User: The target is the copper chaperone PCu(A)C from Pseudoalteromonas xiamenensis.

Target sequence: MFTRLFSLISLGFFTCTSFAHQGHEHEHHTDTVEAISVSHAWVREWLPGTPSTSAYFMVSNQDHHAAKLVKATVEGVGRVEMHEHIHADGMMKMQQVESVEVAPESTLAFQPGGFHLMLFEPAKPIKKGDSLKLTLYFADGDRVFTMADVKSVMEQESSHQHHH

Starting minibinder: EEKVFSYKIPGSNKSFTIKASIKEEDGKKYRRFKITIYDNGKVVDTPYVEMPYKDLIYIHMIIEIILQYFDLSKEEVIKVLEFLKKQ

Predicted starting complex, target first:
Amino acid sequence: MFTRLFSLISLGFFTCTSFAHQGHEHEHHTDTVEAISVSHAWVREWLPGTPSTSAYFMVSNQDHHAAKLVKATVEGVGRVEMHEHIHADGMMKMQQVESVEVAPESTLAFQPGGFHLMLFEPAKPIKKGDSLKLTLYFADGDRVFTMADVKSVMEQESSHQHHH
Amino acid sequence: EEKVFSYKIPGSNKSFTIKASIKEEDGKKYRRFKITIYDNGKVVDTPYVEMPYKDLIYIHMIIEIILQYFDLSKEEVIKVLEFLKKQ
């Protein structure tokens, strides 16, 4: 003699399945532990009505061989170029470069007044507080990535700065 | 012909000018911006920025240079941008 129990109607669950697509970038293919690393990455928020902005980072090469940076990408940005400031006779000229060498056992900074990324054609508005994947591509096929914070140099918070 | 923007930071001894001109070299046109930085009426620095005559691809770098010397408000940055976009 079996108990009479009403079956509960189960609510349909959405299957959270089928995100089979993975990122296809391979991280660190070298036989050596973390020979190349990237850090301190940030993107300057676009100024109103301007077509481009800059991004910056530090890249460290702990290998005994020079590393040749040949390309960078930024999430949500349609075109990224590497540029260098050239100082001559009190003039600052900017030019695009096809590659940047990182000397053995050294750190190279992409910083204001030096090397920088130029970012063009954002797919959507990019604003202060966003975090974007920055990927660096090396001539030997190595790839490294980090997250780049979007920052405004027009900071609206009541924070003090050094003035020179 | 050159065009000049001048700005004195309210409540400050600091000011700057931006002098915009067009330069032709080897059949190509460039925008040239001379920035003069003043503190207490004395010139502190005179950086130059050149960019191709076409689109305003380096305007943000001019703002970045000025921000190295001044703590500009958003409204002040917009004033400078409006001048630069007219050049």
């Amino acid at each position: 003699m079996f108990t009479r129990l009403f079956s509960l109607i189960s609510l349909g669950f959405f299957t959270c399945t089928s995100f089979a697509h993975q990122g296809h970038e391979h991280e660190h293919h070298t036989d050596t532990v973390e020979a190349i690393s990237v850090s301190h990455a940030w993107v300057r928020e676009w100024l109103p009505g301007t077509p481009s902005t800059s991004a910056y980072f530090m890249v460290s090469n702990q290998d005994h061989h020079a590393a040749k940076l040949v390309k960078a990408t930024v999430e949500g940005v349609g075109r990224v170029e590497m540029h260098e400031h050239i100082h001559a006779d009190g003039m600052m000229k900017m030019q695009q470069v096809e590659s940047v060498e990182v000397a053995p056992e050294s750190t190279l900074a992409f910083q204001p007044g030096g090397f920088h990324l130029m970012l063009f054609e954002p797919a959507k508005p990019i604003k202060k507080g966003d975090s974007l994947k920055l990927t660096l591509y090396f001539a030997d096929g190595d790839r490294v990535f980090t997250m780049a914070d979007v920052k405004s140099v027009m900071e609206q918070e009541s924070s003090h700065q050094h003035h020179h | 012909e050159e065009k000049v923007f001048s700005y004195k930071i309210p409540g400050s001894n600091k000011s700057f000018t931006i002098k915009a001109s067009i330069k032709e070299e080897d059949g190509k046109k460039y925008r040239r911006f001379k920035i003069t930085i003043y503190d207490n009426g004395k010139v502190v620095d005179t950086p130059y920025v050149e960019m191709p005559y076409k689109d305003l691809i380096y305007i943000h770098m001019i703002i970045e240079i000025i921000l190295q010397y001044f703590d500009l408000s958003k409204e002040e940055v917009i004033k400078v941008l409006e001048f630069l976009k007219k050049q």

Expert: All structures and effects of sequence changes here are inferred from computer predictions, not measured.

User: What do Glu50Gln and Met51Val do to the binder? Glu50 rests against target Met91, while Met51 has no stable contact.

Expert: The variant is predicted to bind more weakly than the start. Gln50 only grazes target Met91 and Met92, the binder shifts, and its Ile57 and Tyr58 lose hydrogen bonds. Either substitution could be responsible.

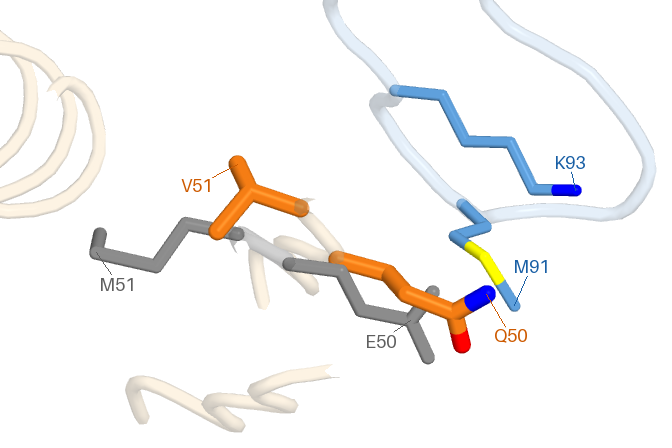
Glu50Gln and Met51Val near target Met91 and Lys93, with old side chains gray, new ones orange and target residues blue. In every panel, a dashed line is a polar contact in that particular model; the text goes by what most predictions agree on, which may be fewer bonds.

User: What about Asp55Lys, Asp71Ile and Ile78Val? Only Asp71 reaches the target, brushing Gln161 and His163.

Expert: This comes out behind the start in the prediction. The binder cannot be placed reliably, so contacts offer no explanation.

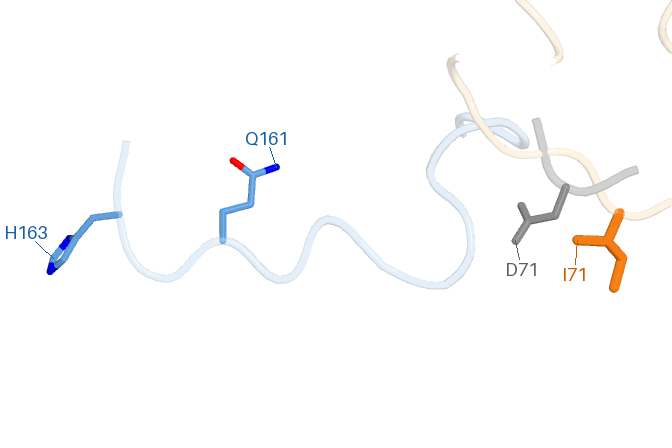
Asp71Ile with target Gln161 and His163.

User: And Leu56Glu, Phe70Leu and Leu81Ile? Leu56 grazes target Pro51, Phe70 has no regular partner, and Leu81 lies against target Leu47 and Pro48.

Expert: It is predicted to bind far more tightly and becomes the running best. Glu56, in the first helix, forms a salt bridge with target Arg79, a backbone hydrogen bond to Ser52 and a contact with Phe120, despite the target's like-charged Glu121 nearby. Ile81 meets target Leu47 and Thr50, while Leu70 stays off the interface. The binder also shifts, adding backbone pairing between its Glu50 and target Met92. The gain may reflect this whole rearrangement.

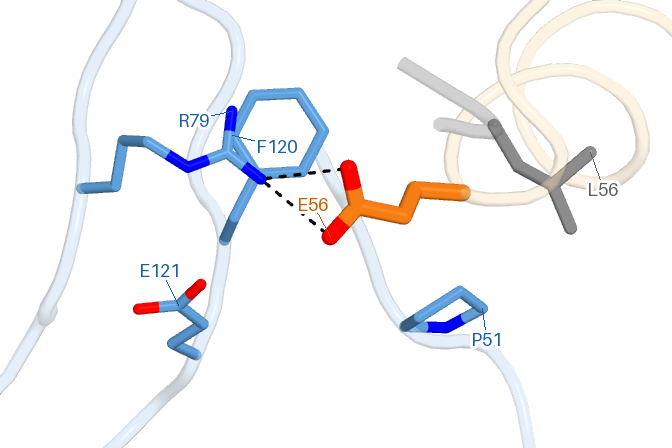
Leu56Glu with target Pro51, Arg79, Phe120 and Glu121, the old binder overlaid on the new pose.

User: How do Met61Val and Glu64Asn compare? Met61 touches target Met94 and Met118, and Glu64 has a salt bridge to target Arg44.

Expert: The pair is predicted to be neutral, so the running best stands. Val61 keeps only target Met94, and Asn64 skims Arg44 and Ser54. That salt bridge appears dispensable.

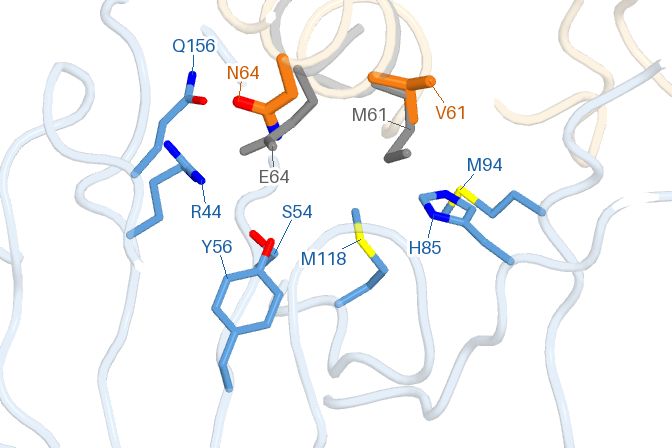
Glu64Asn and Met61Val with target Arg44, Ser54, Met94 and Met118.

User: What about Ile57Tyr and Lys74Ser? Ile57 nestles against target Met94, Met118 and Phe120, and Lys74 pairs with target Glu45.

Expert: The variant is predicted to bind more weakly. Tyr57 gains target His83 and hydrogen-bonds to Glu81 but leaves Met94, and binder Lys54 loses its salt bridge to that glutamate. The bulky ring may displace the lysine, though Ser74 also gives up a salt bridge.

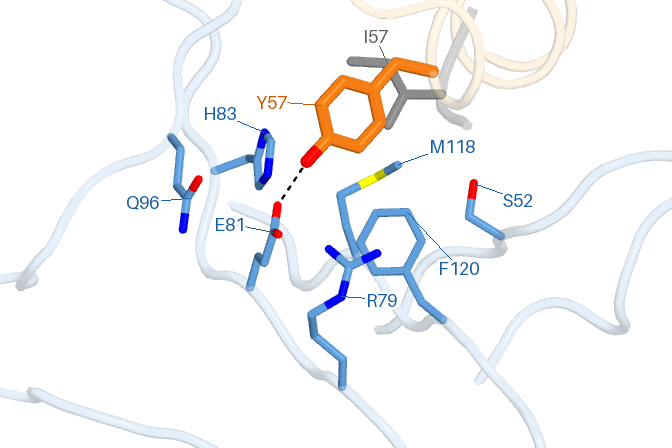
Ile57Tyr with target Glu81, His83, Met118 and Phe120.

User: And Arg32Ile, Asp45Trp and Glu50Ser? Arg32 leans on target Met91, and Asp45 has no lasting contact. Glu50 touches target Lys93 and pairs its backbone with Met92 and Met94.

Expert: This falls far behind in the prediction, with no dependable binding arrangement. All three lie in binder strands, so a disturbed sheet is possible, but the cause is unresolved.

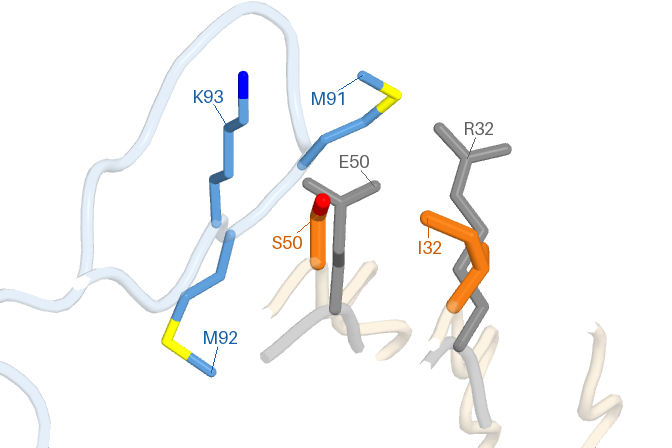
Glu50Ser and Arg32Ile with target Met91, Met92 and Lys93.

User: What do Lys54Arg, Glu56Gly and Leu67Ile do? Lys54 pairs with target Glu81, Glu56 with target Arg79, and Leu67 touches target Val153.

Expert: Predicted binding is about the same, and nothing is carried forward. Arg54 keeps the salt bridge and Ile67 the hydrophobic contact. Gly56 only brushes target Pro51 and Ser52, suggesting that Glu56 is not essential, although a new hydrogen bond from binder His60 to target Ser52 may compensate.

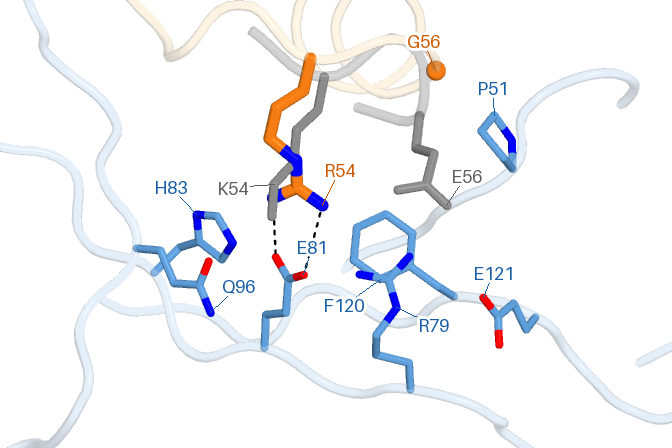
Lys54Arg and Glu56Gly with target Arg79, Glu81 and Phe120.

User: How about Gln68Lys and Ser73Thr? Gln68 has no steady partner, and Ser73 grazes target Met154.

Expert: The pair is predicted to be beneficial and joins the running best. Lys68 just reaches target Met92, and Thr73 still only grazes Met154. Such faint contacts do not explain the gain.

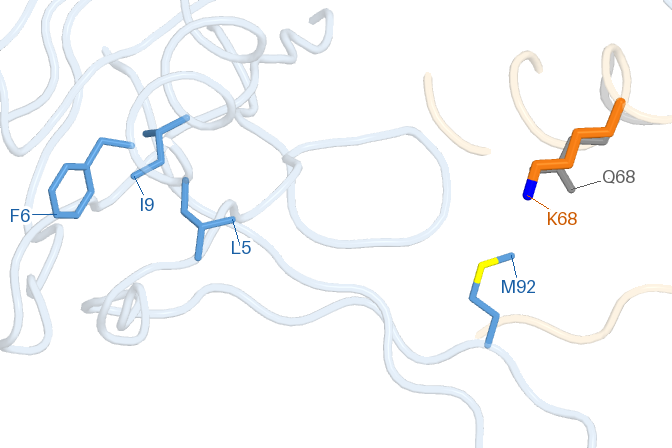
Gln68Lys with target Leu5, Phe6, Ile9 and Met92.

User: And Arg32Met, Glu50Gln and Glu64Gln? Arg32 sits against target Met91, Glu50 runs alongside target Met92 to Met94, and Glu64 bonds to target Arg44, Ser54 and Tyr56.

Expert: This is predicted to bind more tightly, and all three are kept. Met32 retains target Met91, plausibly a better match for an uncharged, greasy side chain. Gln50 preserves the backbone pairing, and Gln64 trades the salt bridge for a hydrogen bond to target Arg44. Glu50Gln also appeared in a losing variant, so its effect may depend on the pose or accompanying substitutions.

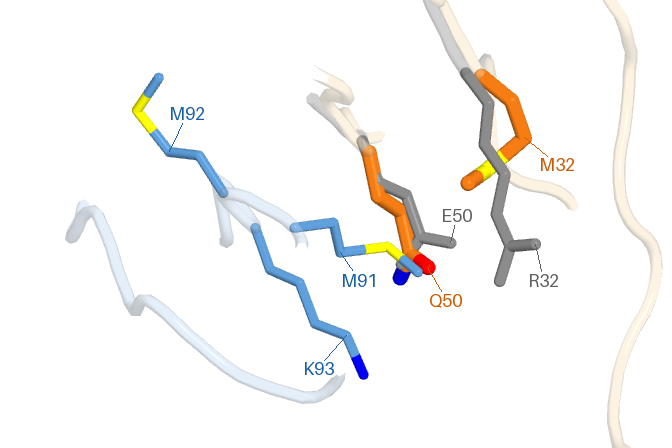
Glu50Gln and Arg32Met with target Met91, Met92 and Lys93.

User: What about Tyr48Lys, Ile57Tyr and Ile62Val? Tyr48 touches target Met91 and pairs its backbone with Met92. Ile57 contacts target Met94, Met118 and Phe120, while Ile62 has no stable contact.

Expert: Together they are predicted to be deleterious. Lys48 keeps the tyrosine's contacts, and Val62 adds none. Tyr57 again hydrogen-bonds to target Glu81 while binder Lys54 loses its salt bridge. The repetition implicates the tyrosine, although it is never tested alone.

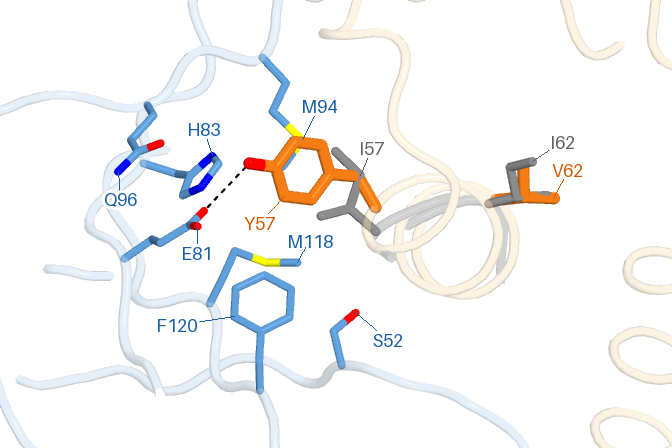
Ile57Tyr and Ile62Val with target Glu81, His83, Met94 and Phe120.

User: And Met51Gln with Lys54Gly? Met51 skims target Met94. Lys54, in a loop, bonds to target Glu81 and Gln96, close to Arg79.

Expert: The variant is predicted to bind much more weakly. Gln51 still skims target Met94, but Gly54 loses every stable contact. Since arginine was tolerated here, the missing positive charge is a likely cause, perhaps along with a floppier loop.

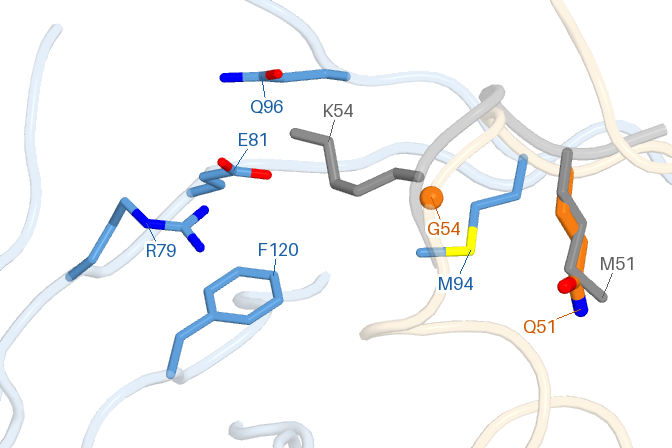
Lys54Gly and Met51Gln with target Arg79, Glu81, Met94 and Gln96.

User: How do Met32Glu, Glu56Tyr and Ile57Phe fare? Met32 touches target Met91, Glu56 pairs with target Arg79, and both Glu56 and Ile57 meet target Phe120.

Expert: They come out far behind in the prediction, with no trustworthy placement. Two adjacent rings might crowd the interface, or a charge might suit target Met91 poorly, but there are no contacts to check.

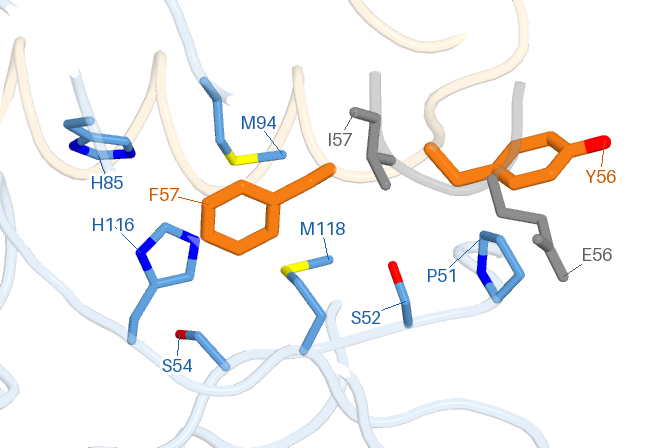
Ile57Phe and Glu56Tyr with target Pro51, Ser52, Met94 and Met118.

User: What about Tyr48Met, Ile59Ala and Leu67Tyr? Tyr48 lies along target Met91 and Met92, Ile59 grazes target Thr50, and Leu67 now touches target Met154.

Expert: The set is predicted to be strongly deleterious. Each new residue keeps its predecessor's contacts, yet the binder shifts, and its Ile57 loses target Met94 and Met118. Altered packing of the first helix may be responsible.

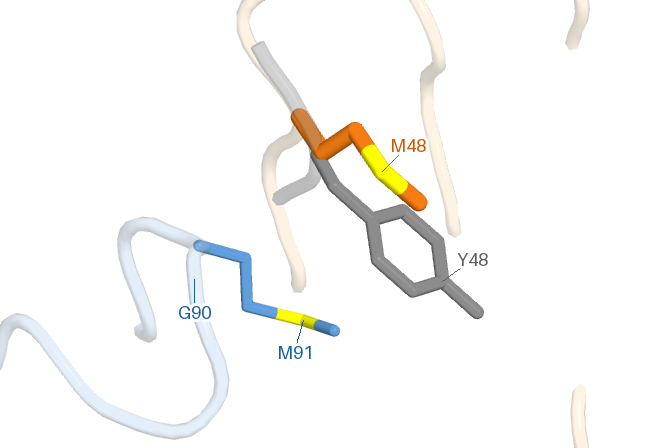
Tyr48Met with target Gly90 and Met91.

User: And Ile63Leu with Gln64Glu? Ile63 brushes target Leu47, and Gln64 hydrogen-bonds to target Arg44.

Expert: Predicted binding is far weaker. Leu63 grazes target Val153 instead, and Glu64 bonds to target Tyr56 without regaining its salt bridge. Binder Val77 also loses target Leu47. Glutamate served at 64 in earlier running bests, so Leu63 or the combination may be the problem.

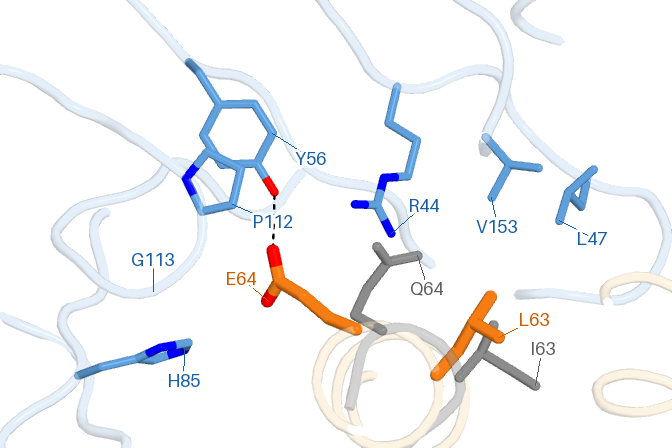
Gln64Glu and Ile63Leu with target Arg44, Leu47, Tyr56 and Val153.

User: What do Glu56Lys and Lys85Thr do? Glu56 contacts target Pro51, Ser52, Arg79 and Phe120, and Lys85 hydrogen-bonds to the backbone of target Gly49.

Expert: The variant comes out behind in the prediction. Lys56 only brushes target Pro51, and Thr85 loses contact. As glycine was tolerated at 56, repulsion from target Arg79 or the lost Gly49 bond may matter more than the missing salt bridge.

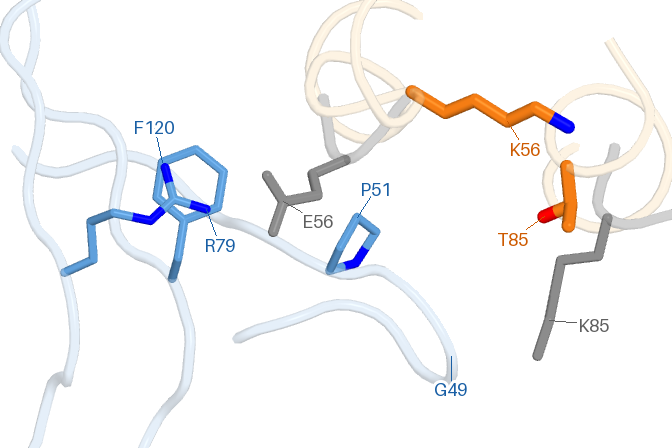
Glu56Lys and Lys85Thr with target Gly49, Pro51, Arg79 and Phe120.

User: Which design is best overall?

Expert: The one carrying Arg32Met, Glu50Gln, Leu56Glu, Glu64Gln, Gln68Lys, Phe70Leu, Ser73Thr and Leu81Ile. It has a confidently modelled interface and is predicted to bind far more tightly than the start.

Final sequence: EEKVFSYKIPGSNKSFTIKASIKEEDGKKYRMFKITIYDNGKVVDTPYVQMPYKDEIYIHMIIQIILKYLDLTKEEVIKVIEFLKKQ

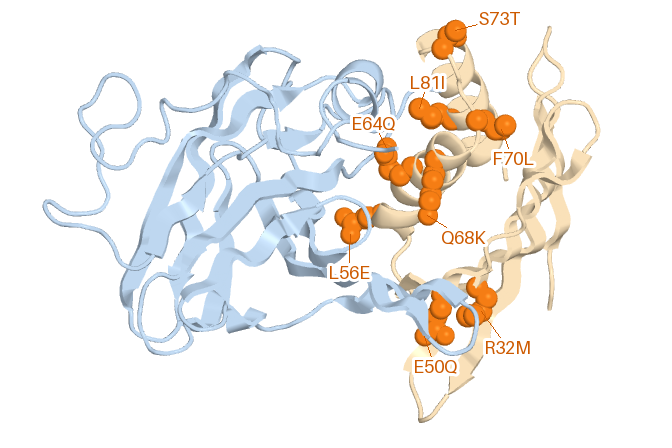
The final complex, with the target pale blue, the binder pale orange and side chains that differ from the start as orange spheres.

User: What does this target want from a binder?

Expert: The predictions favor a strand, binder residues 48 to 52, that pairs its backbone with target Met92 and Met94, with Met32 covering target Met91. They favor aliphatic side chains like Ile57 and Met61 against the target's Met94, Met118 and Phe120 patch, and Leu67, Val77 and Ile81 against the surface formed by target Leu47 and Met154.

Among polar contacts, they favor lysine or arginine at binder position 54 for target Glu81, glutamate at 56 near target Arg79, though it seems replaceable, and hydrogen bonds from His60, Gln64 and Lys85 to target Ser54, Arg44 and Gly49, respectively.

They disfavor aromatic rings at binder position 57, glycine at 54 and lysine or tyrosine at 56. Because substitutions always came in groups, each of these preferences remains an inference.